Recognition of the repressor YtrA by a nanobody

The target is YtrA, a helix-turn-helix transcriptional repressor from Planctomycetaceae.

Target sequence: MQRDSLQFQVSPTSGIPIYRQIMDQVRALIAGGKAQPGDVLPSVRQMAADLGVNMMTVSKAYAKLEAEQVVERARGKGMVIAAALPSGSIGQRQDEIRPHLEPGVVRGRQLGLSDGQILDVVKELLRDTNHE

Starting nanobody: QVQLVESGGGSVQAGGSLRLSCAASGVTSSIFNMGWFRQAPGKQREFVAAIIWDSGSTYYADSVKGRFTITRDNAKNTMYLQMDSLKPEDTAVYYCNAYSGPIGPGRKDYWGQGTQVTVSS

This is the structural model for those sequences.
Amino acid sequence: MQRDSLQFQVSPTSGIPIYRQIMDQVRALIAGGKAQPGDVLPSVRQMAADLGVNMMTVSKAYAKLEAEQVVERARGKGMVIAAALPSGSIGQRQDEIRPHLEPGVVRGRQLGLSDGQILDVVKELLRDTNHE
Amino acid sequence: QVQLVESGGGSVQAGGSLRLSCAASGVTSSIFNMGWFRQAPGKQREFVAAIIWDSGSTYYADSVKGRFTITRDNAKNTMYLQMDSLKPEDTAVYYCNAYSGPIGPGRKDYWGQGTQVTVSS
Repeated sequence: MQRDSLQFQVSPTSGIPIYRQIMDQVRALIAGGKAQPGDVLPSVRQMAADLGVNMMTVSKAYAKLEAEQVVERARGKGMVIAAALPSGSIGQRQDEIRPHLEPGVVRGRQLGLSDGQILDVVKELLRDTNHE
Repeated sequence: QVQLVESGGGSVQAGGSLRLSCAASGVTSSIFNMGWFRQAPGKQREFVAAIIWDSGSTYYADSVKGRFTITRDNAKNTMYLQMDSLKPEDTAVYYCNAYSGPIGPGRKDYWGQGTQVTVSS
């Protein structure tokens, strides 16, 4: 029998706010097929205890996910995965992030950065979100 | 430990209906939610529907909304999937599943053996 070993983690030193790390992990579970609509998130108290963080930080993450309709409150159960994230092809998912990246590329060119210098910033952002 | 047994699979023509059942036994008081997944040949297993066991709240994949209905009978520890307006693309092995709690390291994940649904045009 294979057990589900899903576990949330946070890095206080990564430079990324803890509530955003929580949100990103919930989104990653959905995108990776590890969490589906109807799956129940740990309570705010349980999540805060498990991560060793303030309950307000967890509550903020859950509230933002709820505002995005990624999760919803289910009577008697707390927060439940409500919506599948876009599950399209890699190209479709790349198209979704394009308008989020484009302003940074434009501004970087206005500041005189080369293509490689702009890419270095993106690489640093990616490394920062994966620090342990 | 929870055991899940599916039934009700079979062959139908497009536009037809089937009703799947999933009976749970064992330590069923630990069940938090139940659901259905399906896997077509050569494809990854995909989510179909879920129900929160106590509240009865239901969730559906977009591809089945309006055609499939998940229900439960808590007294019998049995979940049902009514599948209407079936299409050839619904052809798959359908798996019943159950979880023992919220997402996290303590959650146990139970699966049935699967039941074949075949929809011919």

The site centres on the target loop from Gln36 to Pro42, which presents acidic Asp39 between nonpolar Pro37 and Val40. Neighbouring strands contribute Glu72, Ala74, Lys77, Val80 and Ile81, and the amino-terminal segment adds Phe8. Numbering is sequential along each chain and follows no antibody scheme.

At the start, the nanobody's CDR1 meets target Gly38 and Val40, CDR2 lies against the strands, and CDR3 reaches Asp39, Val40 and the amino-terminal segment. All structures, and all verdicts on whether a swap helps or hinders binding, are computed rather than measured. Each variant is built on the best design so far, called the reference.

1. Ser55Arg/Pro105Asp/Arg107Phe is inferior to the starting design by the score. No reliable pose emerges, so the new contacts are unknown. Phenylalanine cannot reproduce the salt bridge from binder Arg107 to target Asp39, a plausible cost, although the other swaps may contribute.

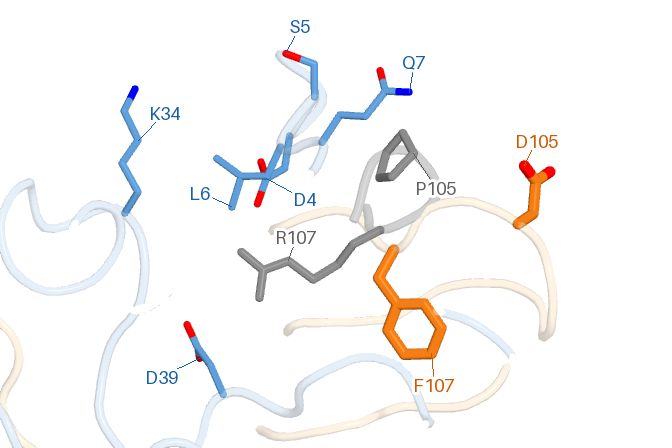
Arg107Phe and Pro105Asp are overlaid on the reference pose, with old side chains gray, new ones orange, and target residues, including Gln7 and Asp39, blue. In every panel, a dashed line is a polar contact in that particular model; the discussion ignores those that don't recur across predictions.

2. With Asp54Asn/Tyr59Leu, predicted binding is reduced. The variant cannot be placed with confidence. It gives up both the charge that pairs with target Lys77 and the ring that covers target Pro37, Gly38, Glu72 and Val80, and either loss could matter.

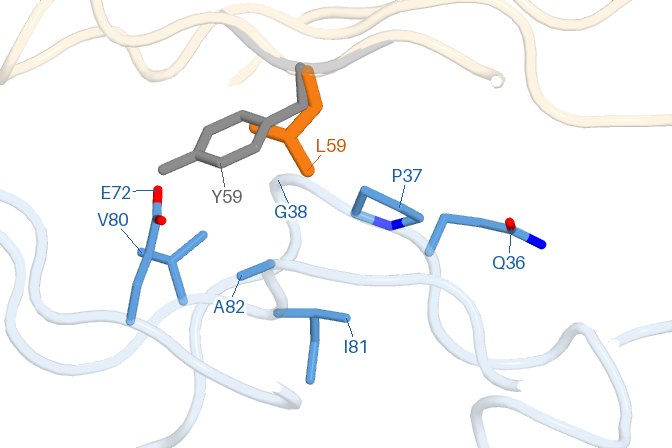
Tyr59Leu is overlaid on the reference pose beside target Pro37, Gly38, Glu72 and Val80.

3. Ser57Lys is predicted to be helpful and is carried forward. The serine has no lasting contact, whereas the longer, positive lysine forms a salt bridge with target Glu72. This added charge pair probably explains the gain, perhaps aided by new packing of binder Tyr59 against target Ala82.

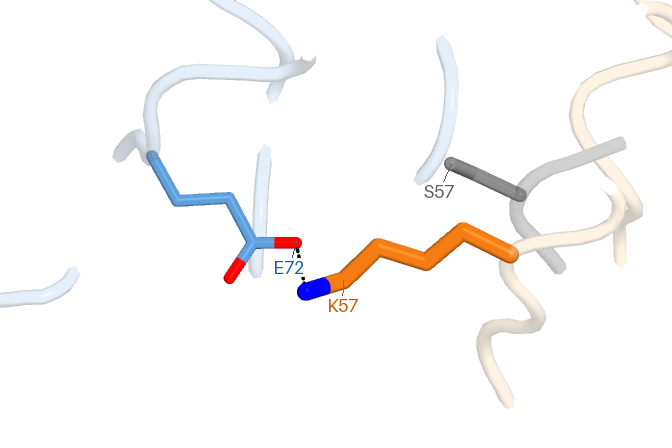
Ser57Lys is shown with target Glu72.

4. Ser55Asp improves predicted binding and joins the reference. Replacing another disengaged CDR2 serine, the aspartate rests against target Ala74 and Arg75 and hydrogen-bonds to the Arg75 backbone. Binder Ile52 also gains contact with target Ala74 and Val80, suggesting that the loop settles more closely onto the strands.

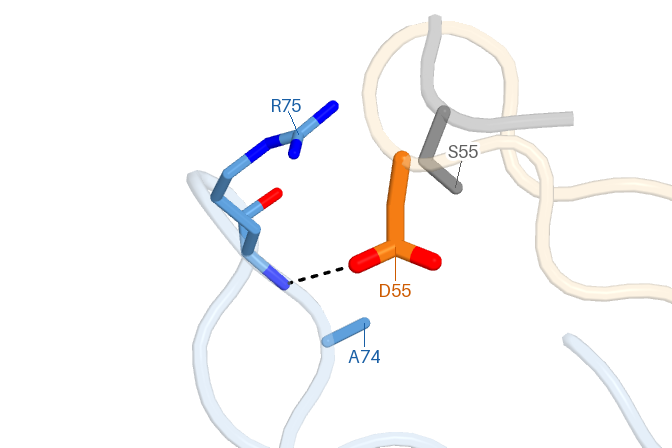
Ser55Asp is shown with target Ala74 and Arg75.

5. Arg107Ile is predicted to be very harmful. Although the modelled pose is uncertain, isoleucine clearly cannot keep the salt bridge to target Asp39. This single swap therefore points to a need for positive charge at binder position 107.

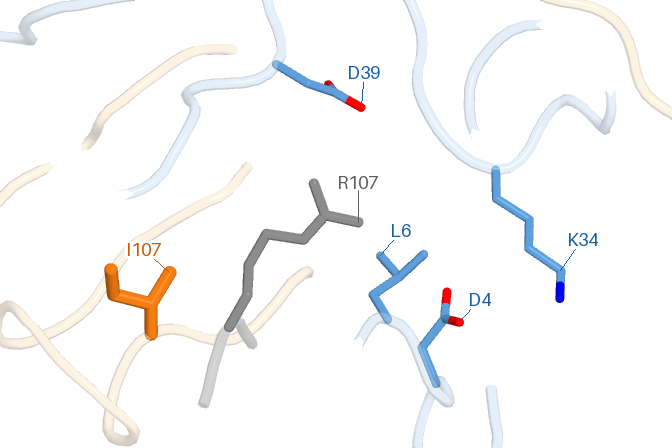
Arg107Ile is superimposed on the reference pose near target Lys34 and Asp39.

6. Ile52Leu/Lys57Ala is far inferior by the score, and no dependable complex is obtained. In the reference, both binder residues touch target Ala74, and Ile52 also covers target Gly38 and Val80. Altered branching at one position and a lost long, charged side chain at the other may each disturb that fit.

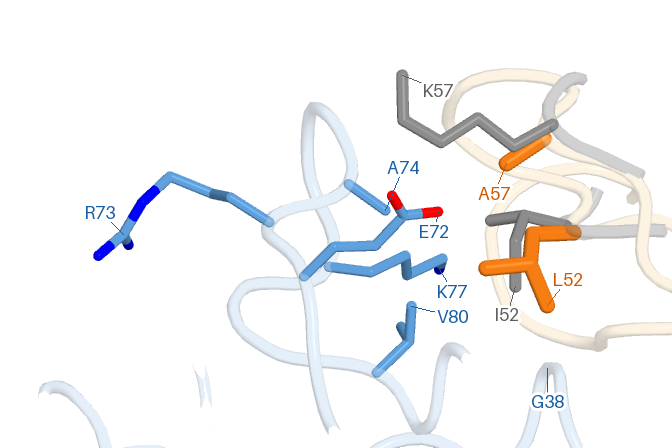
Ile52Leu and Lys57Ala are laid onto the reference pose near target Gly38, Glu72, Ala74 and Val80.

7. Phe32Asn reduces predicted binding. The phenylalanine spans target Val40 and Lys77, while the smaller, polar asparagine reaches only Val40 here. The lost packing is a likely cause.

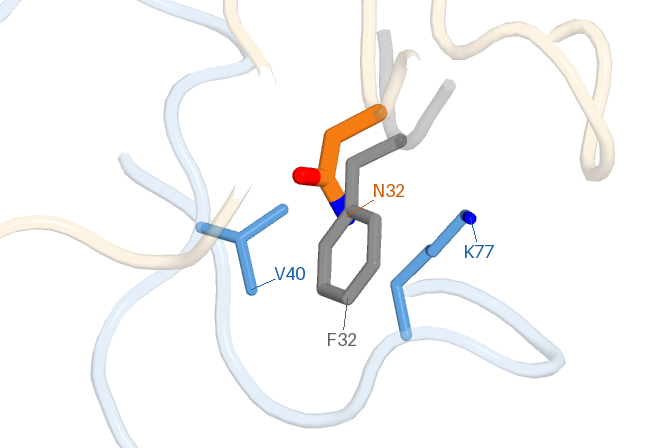
Phe32Asn appears beside target Val40 and Lys77.

8. Tyr59Phe/Tyr99Arg is superior by the score and becomes the reference. Binder Phe59 loses the hydrogen bond to target Glu72 but keeps the ring's packing and adds target Val80. Binder Arg99 forms a salt bridge with target Asp39, which the tyrosine only grazes. A second positive partner for that carboxylate is an attractive explanation, but the two swaps are not separated.

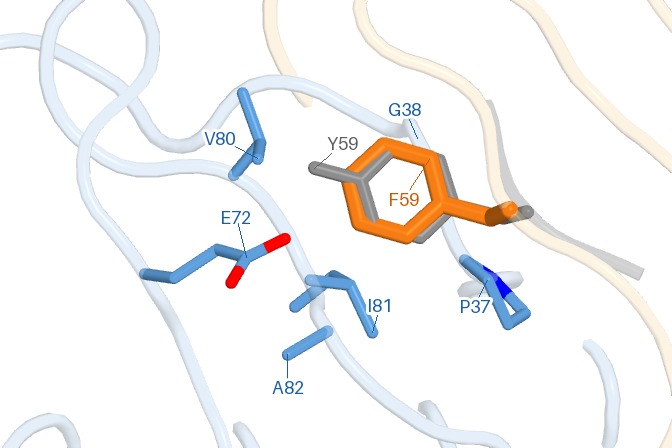
Tyr59Phe is drawn with target Pro37, Gly38, Glu72, Val80 and Ala82.

9. For Phe32Asn/Asn33Thr/Arg107Lys, predicted binding is improved, and all three swaps are kept. Binder Asn32 now touches both target Val40 and Lys77, and binder Thr33 preserves the hydrogen bond to the target Gly38 backbone. The lysine retains the salt bridge to target Asp39 while giving up a backbone hydrogen bond to target Lys34. Nearby, binder Arg99 gains one to target Pro37. No single swap can be credited, but Phe32Asn, unfavourable alone in variant 7, is evidently tolerable in this setting.

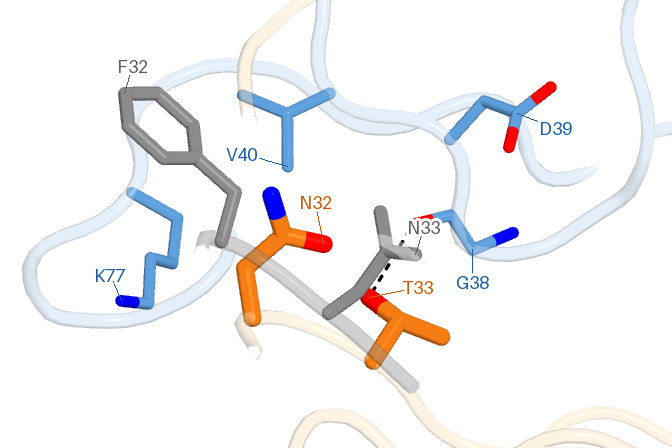
Asn33Thr and Phe32Asn are drawn with target Gly38, Asp39, Val40 and Lys77.

10. Asp55Tyr/Arg99Lys sharply reduces predicted binding. The tyrosine still lies against target Ala74 and Arg75, and the lysine still pairs with target Asp39. However, the hydrogen bonds to the target backbone at Arg75 and Pro37 both disappear, suggesting that packing and charge pairing alone are insufficient.

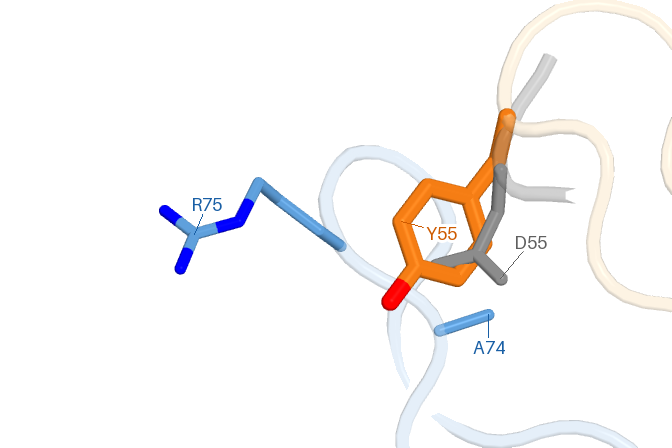
Asp55Tyr appears beside target Ala74 and Arg75.

11. Pro102Leu/Lys107Arg is predicted to be harmful. Like the proline, the leucine contacts target Val40 and Pro42. The arginine keeps the salt bridge to target Asp39 and regains the hydrogen bond to the target Lys34 backbone. These contacts do not explain the decline.

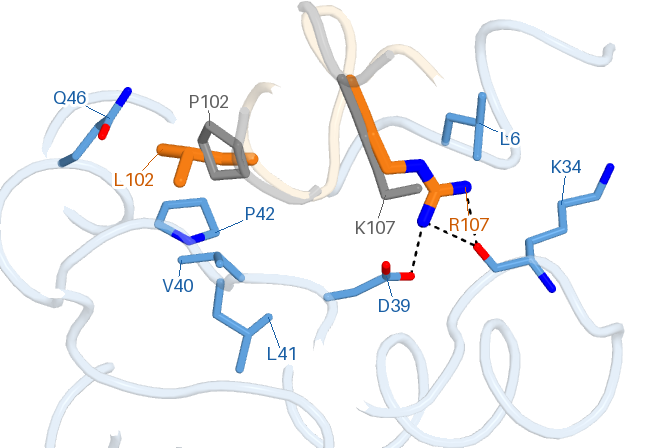
Pro102Leu and Lys107Arg are shown with target Lys34, Asp39, Val40 and Pro42.

12. Arg99Tyr is far inferior by the score and leaves the binding mode unresolved. The reversion removes the side chain that both pairs with target Asp39 and hydrogen-bonds to the Pro37 backbone. Earlier designs accommodate tyrosine here, but the present reference appears to depend heavily on arginine.

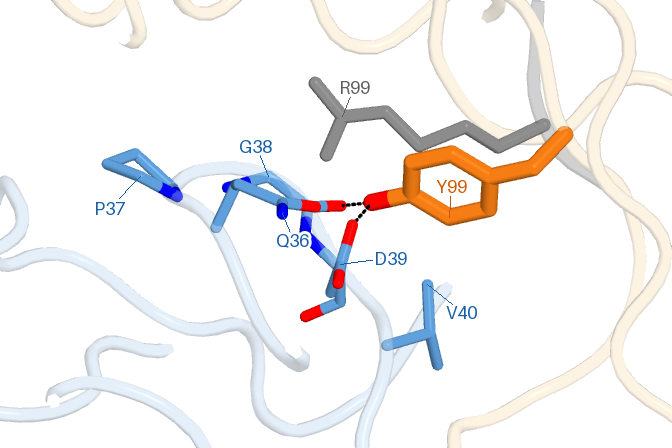
Arg99Tyr is shown along the target loop from Gln36 to Val40.

13. With Phe59Tyr/Arg99Phe/Pro102Gln, predicted binding is greatly reduced, and there is no trustworthy pose to inspect. An aromatic ring again replaces binder Arg99, which by analogy with variant 12 could suffice. The effects of the other swaps remain unknown.

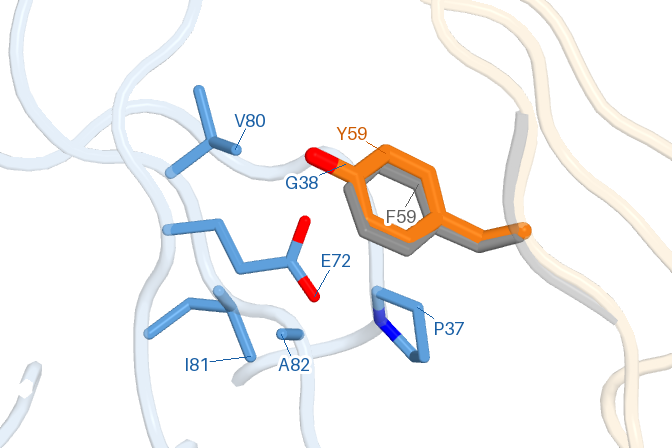
Phe59Tyr is overlaid on the reference pose near target Pro37, Glu72, Val80 and Ala82.

14. Ile52Pro is inferior by the score. Proline keeps none of the isoleucine's steady contacts with target Gly38, Ala74 and Val80. Binder Asp55 also loses its hydrogen bond to target Arg75, so the constrained proline backbone may reshape CDR2.

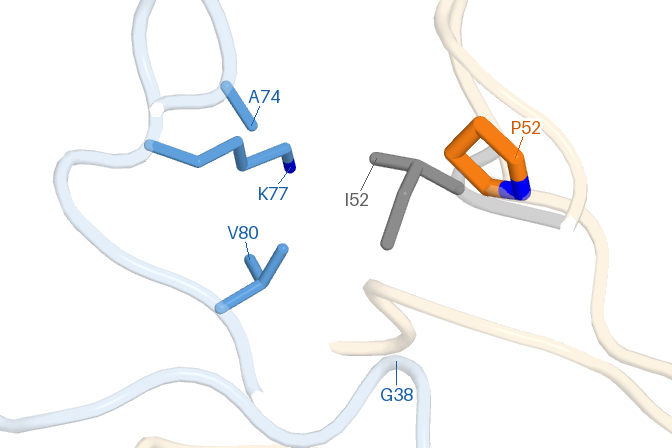
Ile52Pro is drawn with target Gly38, Ala74, Lys77 and Val80.

15. Ile103Thr is predicted to be harmful. Threonine preserves the main-chain hydrogen bond with target Val40 and adds another bond to that backbone. It still touches target Phe8 and picks up Leu41, but no longer packs against Asp39, Val40 or Ile81. The added polar contact apparently cannot repay the lost nonpolar bulk.

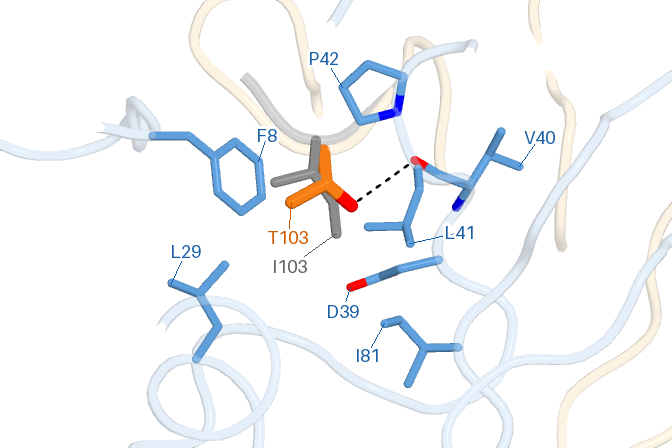
Ile103Thr appears among target Phe8, Val40, Leu41 and Ile81.

16. Lys57Trp greatly reduces predicted binding. Tryptophan maintains contact with target Ala74 but forfeits the salt bridge to Glu72. Binder Ile52 and Asp55 also lose packing on the strands, as though the large ring displaces its neighbours.

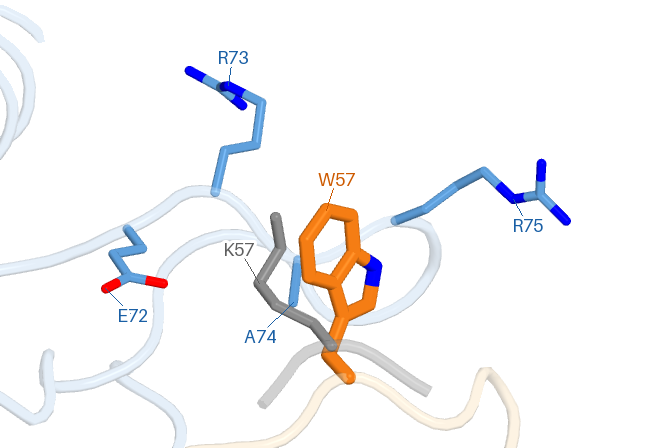
Lys57Trp is shown beside target Glu72 through Arg75.

17. Thr33Ile/Asp55Gly/Gly104Thr is predicted to be very harmful. The isoleucine touches target Gly38 without hydrogen-bonding to it, the new glycine loses hold of target Ala74 and Arg75, and the new threonine merely brushes target Leu6, Phe8 and Leu29. As in variant 10, lost bonds to the target backbone may be responsible, though no swap is isolated.

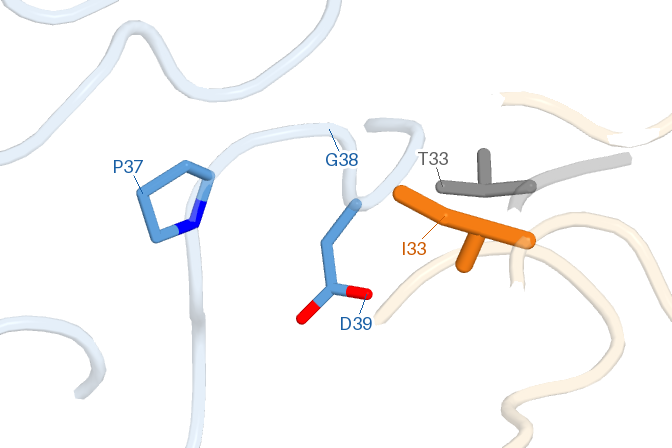
Thr33Ile is drawn with target Pro37, Gly38 and Asp39.

18. Ile52Arg is far inferior by the score. Arginine still reaches target Ala74 and Val80, but leaves Gly38 and lies against the like-charged Lys77. Binder Asp55 again loses its backbone bond to target Arg75. The space seems better suited to a compact, uncharged side chain.

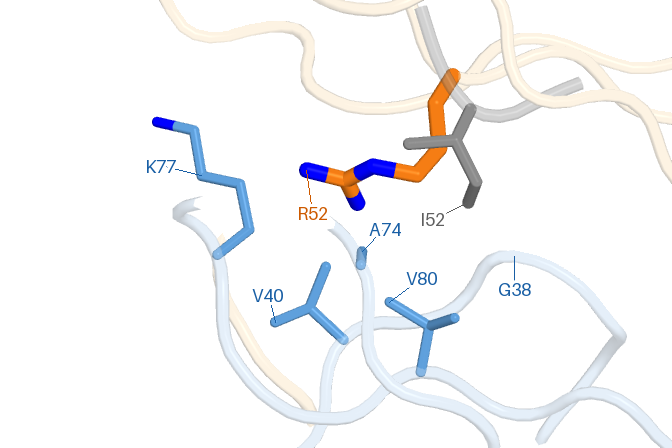
Ile52Arg appears among target Gly38, Ala74, Lys77 and Val80.

The best design overall is variant 9, which is far superior to the start by the score and has a confidently predicted interface. It carries Phe32Asn/Asn33Thr/Ser55Asp/Ser57Lys/Tyr59Phe/Tyr99Arg/Arg107Lys.

Final nanobody: QVQLVESGGGSVQAGGSLRLSCAASGVTSSINTMGWFRQAPGKQREFVAAIIWDDGKTFYADSVKGRFTITRDNAKNTMYLQMDSLKPEDTAVYYCNARSGPIGPGKKDYWGQGTQVTVSS

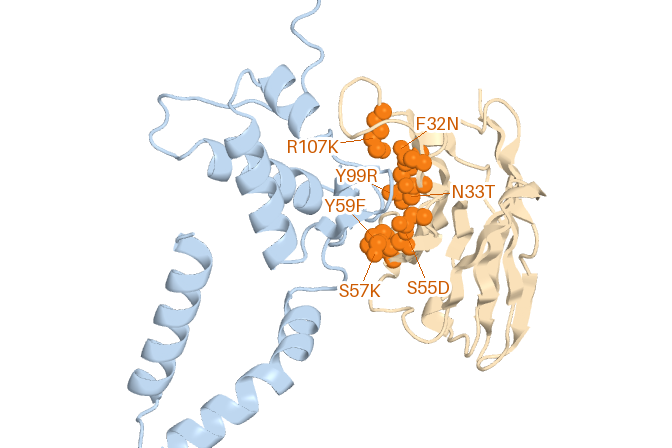
The final complex shows the target in pale blue and the binder in pale orange, with side chains that differ from the start as orange spheres.

Against this target, the predictions favor matched charges. Binder Arg99 and a positive residue at 107, lysine in the best design, share target Asp39. Binder Lys57 pairs with target Glu72, and binder Asp54 with target Lys77. They also favor side chains that hydrogen-bond to the target backbone, as binder Thr33, Asp55 and Arg99 do at target Gly38, Arg75 and Pro37, respectively.

For packing, the preferred binder residues are isoleucine at 52 against the strands, an aromatic ring at 59 over target Pro37 and Gly38, and isoleucine at 103 beside target Phe8, Val40 and Ile81. The predictions argue against uncharged replacements at binder positions 99 and 107, tryptophan at 57, proline or arginine at 52, threonine at 103, and combinations that sacrifice the backbone hydrogen bonds made from 33, 55 and 99.